Interviewer: The target is a DUF3567 family protein from Betaproteobacteria, or possibly one domain of it. Its site is mostly helical, with both charged and hydrophobic side chains.

The target sequence is: MNLVYVSPQYQVVEYAGERGGFELINRQLGVGTYLRGEMADKFRRSLSDVFQEEPTEELVDEFLGNFDELMRQPAVFH

The starting binder, a nanobody, is: EVQLVESGGGTVQPGGSLRLSCEVSGTIFKIIVSGWDRQAPGKQRELVATILSVGIIRYADSVKGRFAISRDKDKNTVYLEMNNLKPEDTAVYYCDVLYIGSDPLAARLSWGQGTQVTVSS

A model of the two together, with the target as the first chain:
Amino acid sequence: MNLVYVSPQYQVVEYAGERGGFELINRQLGVGTYLRGEMADKFRRSLSDVFQEEPTEELVDEFLGNFDELMRQPAVFH
Amino acid sequence: EVQLVESGGGTVQPGGSLRLSCEVSGTIFKIIVSGWDRQAPGKQRELVATILSVGIIRYADSVKGRFAISRDKDKNTVYLEMNNLKPEDTAVYYCDVLYIGSDPLAARLSWGQGTQVTVSS
Repeated sequence: MNLVYVSPQYQVVEYAGERGGFELINRQLGVGTYLRGEMADKFRRSLSDVFQEEPTEELVDEFLGNFDELMRQPAVFH
Repeated sequence: EVQLVESGGGTVQPGGSLRLSCEVSGTIFKIIVSGWDRQAPGKQRELVATILSVGIIRYADSVKGRFAISRDKDKNTVYLEMNNLKPEDTAVYYCDVLYIGSDPLAARLSWGQGTQVTVSS
């Protein structure tokens, strides 16, 4: 597992393996979601694009905020 | 369900220009990433351009400076302006979106059926 990003509001963890993916966590609400398969591949590429622009925390959090409605499952750890 | 309808393809001579359009319709909570891929005969599908909802745009090196992606949020339409076209740009171009569906709430990927672009001398 690899901690890709953390801010006061969000956390992103990448999991390796055959069908790894990304865990997206809303830290303030204690909820999250998991992206896998082609979705994880698209997300990885998009997140890389965000990071290449010397991102501010504000920009990254704005991008992750697009997934807020999906972050509805209890998040237990990091 | 979301539908993507591409248009604007065709045949042009080298150096010509085309403007592709992709109209996105259906029940969408929000679109996160929009883009264009292409696939030439006998080759793998490759990324051409993407535009993120936060405004970040990325191009493949082979089209940088010649192609421009844009989006009209009012019409839910994604455009690809292609200039100075070359024979190697010949391919089927596919519009794609990463979006949040509303029932059930989930991240989803959709692709259009593709539009043919042919650049021949």

How should I read the comparisons?

Designer: All structures and binding effects here are model predictions, so experiments might show something different. Numbering runs sequentially along each chain, without an antibody scheme. Each mutant is made from the best design so far and compared with it.

Interviewer: Does the S53P, R58Y, D96T mutant bind more or less tightly than the starting design?

Designer: Far less tightly, by prediction. Originally, binder Ser53 hydrogen-bonds to target Asn66, Arg58 forms salt bridges with target Asp49 and Glu53, and Asp96 pairs with target Lys42. The mutant cannot be placed reliably on the target. Removing those polar groups may be responsible, but no single mutation can be blamed.

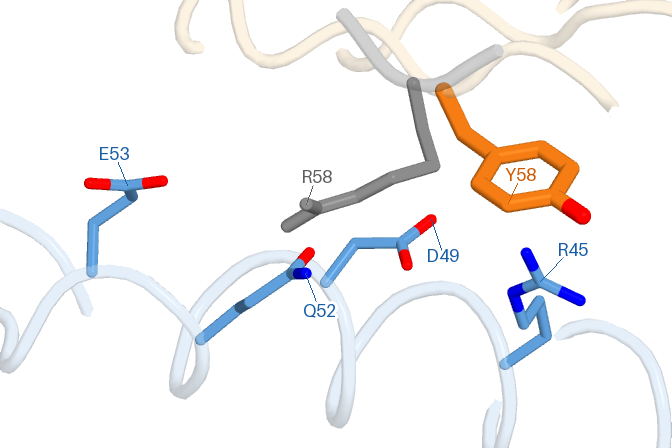
Close-up of R58Y, with the old side chain gray, the new one orange, and target Arg45, Asp49, Gln52 and Glu53 blue. The close-ups each come from a single predicted structure, whose polar contacts are dashed; the text follows the consensus of the predictions, so the two can differ.

Interviewer: How do I56L and L98I change affinity?

Designer: They are predicted to lower it greatly. In CDR2, Leu56 keeps target Val50 and Glu53 but loses Asp49 and Leu59. In CDR3, Ile98 still meets target Met39 and Lys42, while binder Leu109 loses Met39. Both swaps preserve size and hydrophobicity, which suggests that branching matters.

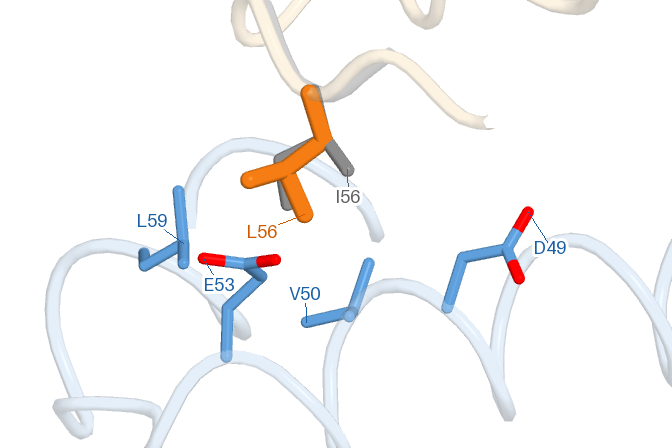
I56L beside target Asp49, Val50, Glu53 and Leu59.

Interviewer: True or false: the S53A, R58H mutant and the starting design bind about equally?

Designer: True, as modelled, so the starting design stays. Ala53 gives up the hydrogen bond to target Asn66, and His58 merely rests against target Asp49, without arginine's salt bridges and hydrogen bonds. Those CDR2 interactions appear dispensable, perhaps because water competes for them.

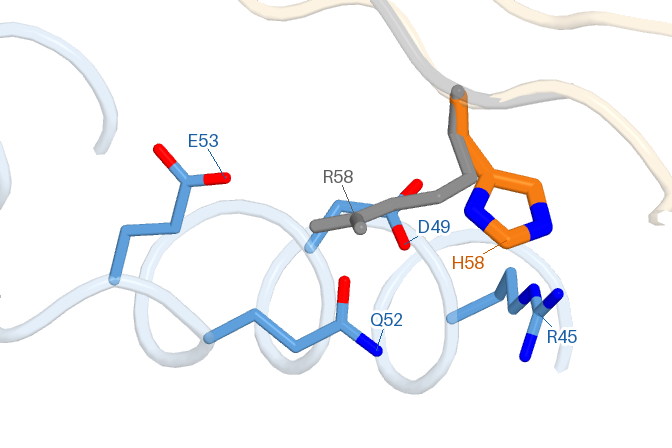
R58H beside target Arg45, Asp49, Gln52 and Glu53.

Interviewer: Is binding stronger or weaker with F29Y, I32R and R58I?

Designer: Much weaker in the prediction, with no dependable bound arrangement. Beforehand, Phe29 lies against target Glu69, Ile32 against target Asn66 and Phe67, and Arg58 makes its salt bridges. Putting a charge beside Phe67 could be costly, though the other mutations may contribute.

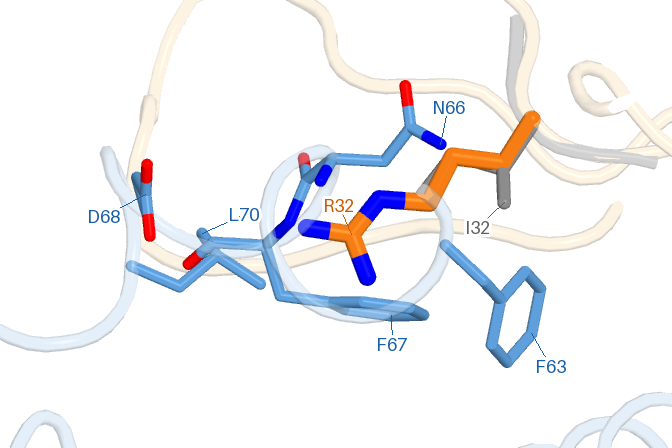
I32R laid onto the earlier design's pose, with target Phe63, Asn66, Phe67, Asp68 and Leu70.

Interviewer: What do V33T, R58I and L109V do to affinity?

Designer: They are expected to lower it. Thr33 trades contact with target Lys42 for a hydrogen bond to Ser46, Ile58 retains only packing against target Asp49, and Val109 keeps leucine's partners. Binder Leu98 and Ala107 both lose target Met39, which may outweigh new contacts with target Phe67 and Glu38.

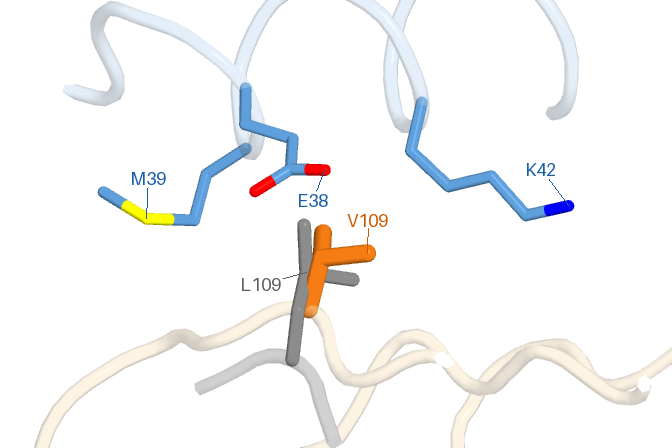
L109V beside target Glu38, Met39 and Lys42.

Interviewer: Suppose I claim that F29R with V33I leaves binding about the same. True or false?

Designer: False; the mutant is predicted to bind better and becomes the best design so far. In CDR1, Arg29 still lies against target Glu69 and adds a salt bridge to it. Ile33, a carbon larger than valine, keeps target Lys42 and also reaches Ser46. Charge pairing, fuller packing or both could explain the gain.

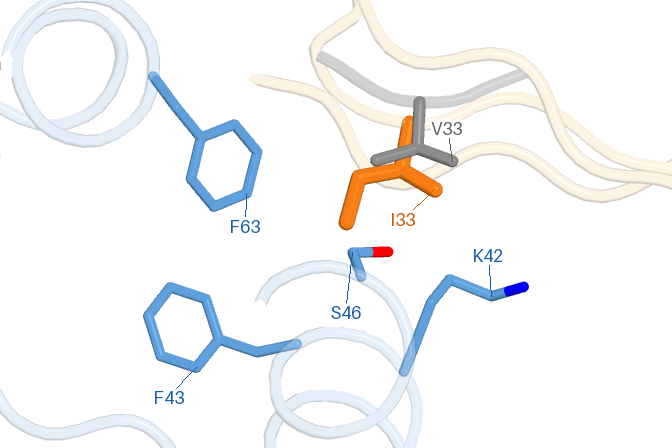
V33I beside target Lys42, Phe43, Ser46 and Phe63.

Interviewer: Does the R29Y, I56R mutant bind more or less tightly than that design?

Designer: Less tightly, the model says. Tyr29 touches target Glu69 but cannot form the salt bridge. Arg56 replaces packing against target Asp49, Val50 and Leu59 with hydrogen bonds to the target backbone, and binder Leu52 loses target Phe63. The new bonds apparently fail to repay these losses.

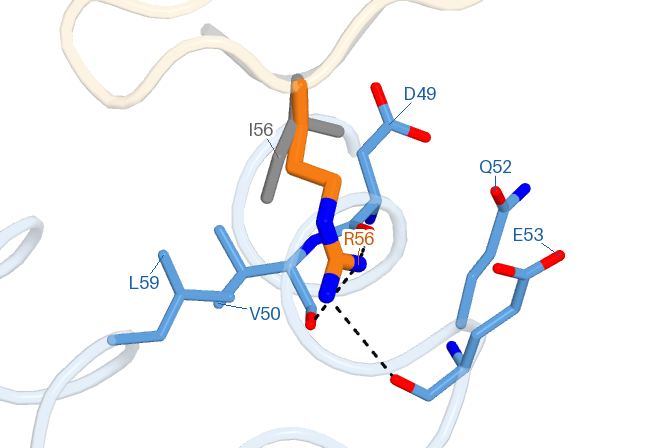
I56R beside target Asp49, Val50, Glu53 and Leu59.

Interviewer: How does affinity respond to L105M and A106I?

Designer: Predicted affinity falls. In CDR3, Leu105 spans target Glu69, Leu70 and Arg72, whereas Met105 keeps only Arg72. Binder position 106 just grazes Leu70 either way. Binder Pro104 now meets Glu69, but Arg29 loses its salt bridge there, so a change in one loop may disturb another.

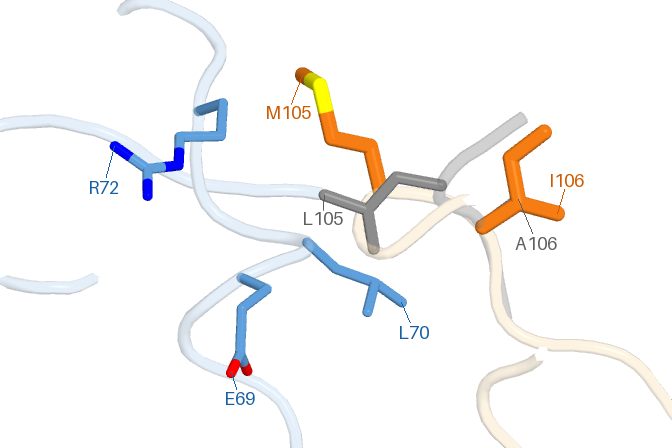
L105M and A106I beside target Glu69, Leu70 and Arg72.

Interviewer: True or false: K30G with L52R makes little difference to binding?

Designer: False; computed binding is far worse. Lys30 normally rests on target Asn66, and Leu52 on target Ser46 and Phe63. The mutant has no trustworthy placement, so I can only infer that arginine is too long or too charged there, or that glycine loosens CDR1.

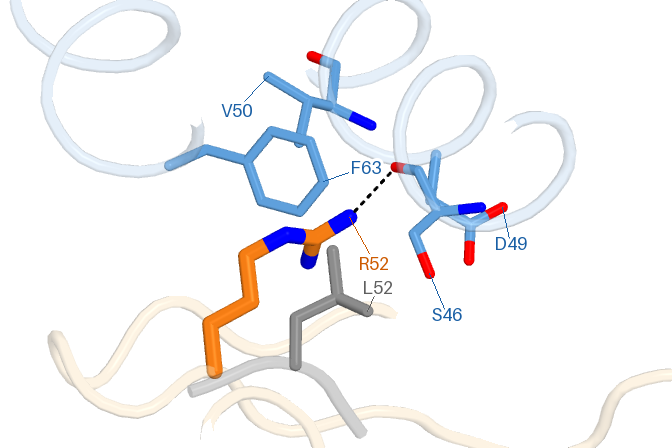
L52R beside target Ser46, Asp49, Val50 and Phe63.

Interviewer: Do L52V, V54A and L105V tighten or loosen binding?

Designer: They are predicted to loosen it greatly. Val52 keeps target Phe63 but exchanges Ser46 for Asn66. Ala54 loses its hold on target Leu59, Glu62 and Phe63, as does Val105 on target Glu69, Leu70 and Arg72. Every side chain shrinks, probably leaving hydrophobic surface uncovered.

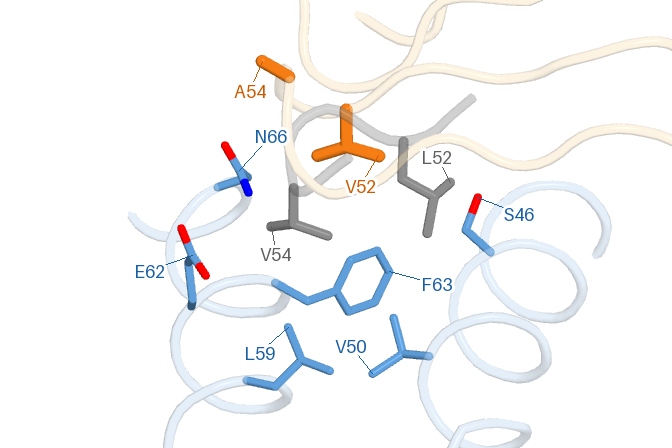
L52V and V54A beside target Ser46, Leu59, Glu62, Phe63 and Asn66.

Interviewer: How do S34A and L52N change affinity?

Designer: They raise it in the model, and both carry forward. Asn52 stays against target Phe63 and turns leucine's simple contact with Ser46 into a hydrogen bond. Asparagine resembles leucine in shape, and its amide plausibly suits that hydroxyl. Binder position 34 has no stable target contact before or after, though it could help indirectly.

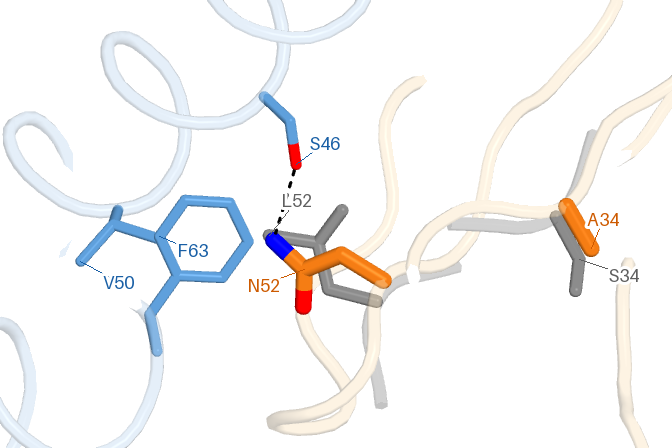
L52N and S34A with target Ser46, Val50 and Phe63.

Interviewer: The I32L, R58H, L98F mutant binds about as well as the best design so far. True or false?

Designer: False; it is predicted to bind better, and all three mutations are kept. Leu98 touches only target Met39 at this stage, while the larger Phe98 also reaches Leu35, Lys42 and Phe67. Binder Arg58 pairs with target Asp49 but sits near the like-charged target Arg45; His58 gives up that salt bridge and hydrogen-bonds to Arg45. Leu32 keeps target Asn66 and Phe67. Better hydrophobic filling and less repulsion may both contribute.

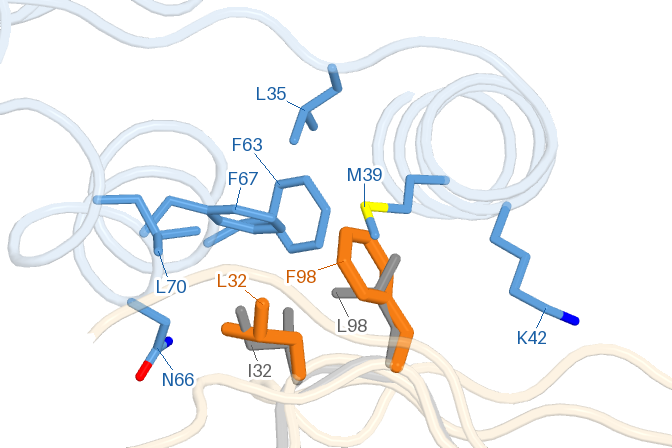
L98F and I32L beside target Leu35, Met39, Lys42, Asn66 and Phe67.

Interviewer: Is binding stronger or weaker with I100V and L109N?

Designer: Weaker, as computed. Val100 still meets target Leu70, but Asn109 keeps only target Lys42, where leucine also covers Glu38 and Met39. A polar amide is probably a poorer neighbour for that methionine.

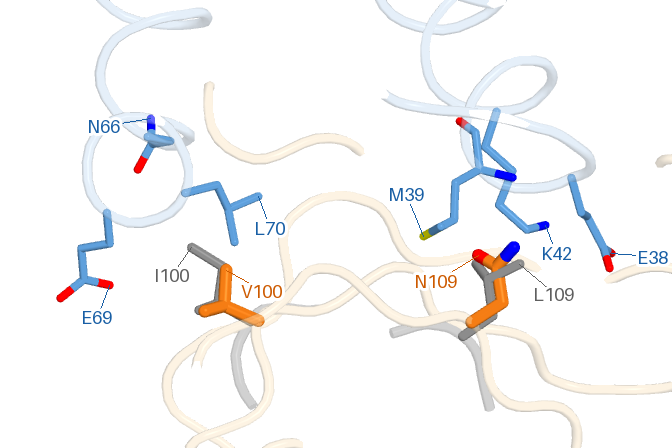
L109N and I100V beside target Glu38, Met39, Lys42 and Leu70.

Interviewer: What happens to affinity with S53A, I56V and R108V?

Designer: It is expected to stay about level, so these are not adopted. Ala53 touches target Asn66 without serine's hydrogen bond. Val56 keeps target Asp49 and Val50 but loses Glu53 and Leu59, and binder position 108 only brushes target Met39 either way. Valine branches like isoleucine, which may be why it is tolerated at 56.

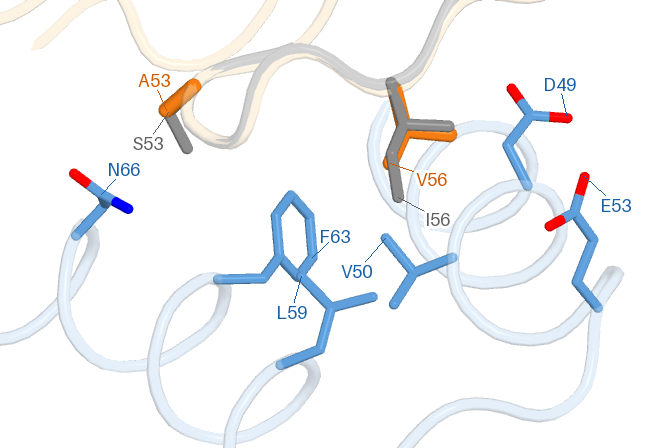
I56V and S53A beside target Asp49, Val50, Glu53, Leu59 and Asn66.

Interviewer: True or false: R29N with L32I leaves binding about equal?

Designer: False; modelled binding is worse. The short, neutral Asn29 loses the salt bridge and scarcely reaches target Glu69. Ile32 adds target Phe63 to Asn66 and Phe67, but binder Lys30 loses its hydrogen bond to Asn66. The missing charge pair is a plausible cause, though it is not isolated.

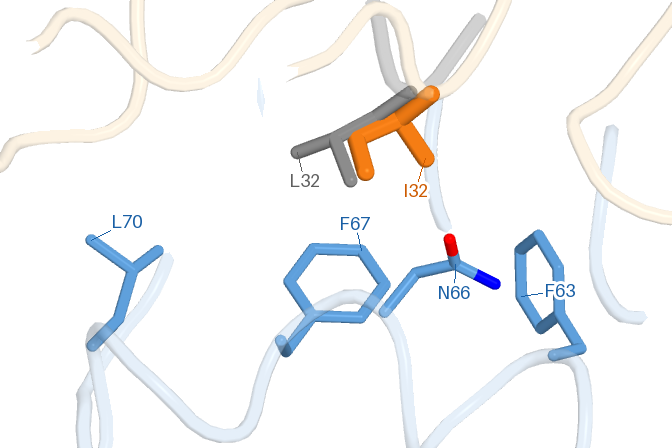
L32I beside target Phe63, Asn66, Phe67 and Leu70.

Interviewer: Does the I33F, F98S mutant bind more or less tightly?

Designer: Less tightly, by prediction. Phe33 extends beyond target Lys42 and Ser46 to Met39, Phe43, Phe63 and Phe67. Ser98, however, retains only target Met39, and binder Leu105 loses target Glu69 and Arg72. A ring at 33 seems unable to substitute for the one at 98.

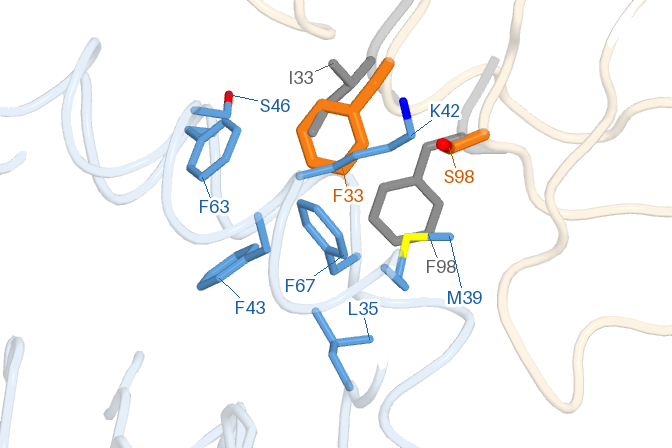
I33F and F98S beside target Leu35, Met39, Lys42, Phe43, Ser46, Phe63 and Phe67.

Interviewer: Which design is best overall?

Designer: The one carrying F29R, I32L, V33I, S34A, L52N, R58H and L98F. It is predicted to bind far better than the start, and its interface is modelled with confidence.

Its sequence is: EVQLVESGGGTVQPGGSLRLSCEVSGTIRKILIAGWDRQAPGKQRELVATINSVGIIHYADSVKGRFAISRDKDKNTVYLEMNNLKPEDTAVYYCDVFYIGSDPLAARLSWGQGTQVTVSS

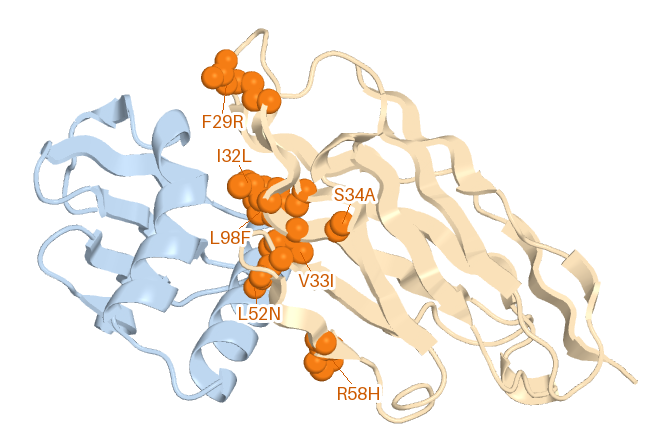
The whole final complex, with the target pale blue, the binder pale orange, and side chains that differ from the start as orange spheres.

Interviewer: What does this target want from a binder?

Designer: The predictions favor hydrophobic cover: an aromatic ring at binder position 98 against target Leu35, Met39 and Phe67, supported by aliphatic side chains at 32, 33 and 109. They also favor Val54 over target Leu59 and Phe63, isoleucine or valine at 56 against target Val50, and Leu105 beside target Glu69 and Arg72.

Among polar groups, they favor Arg29 opposite target Glu69, Asn52 at target Ser46 and His58 beside target Arg45, with Asp96 still paired to target Lys42. The hydrogen bond from binder Ser53 looks optional.

Designs fare worse with arginine at 32, 52 or 56, with small polar residues at 98 or 109, or with 52, 54 and 105 trimmed together. Since every mutant combines mutations, each preference for a single position remains an inference.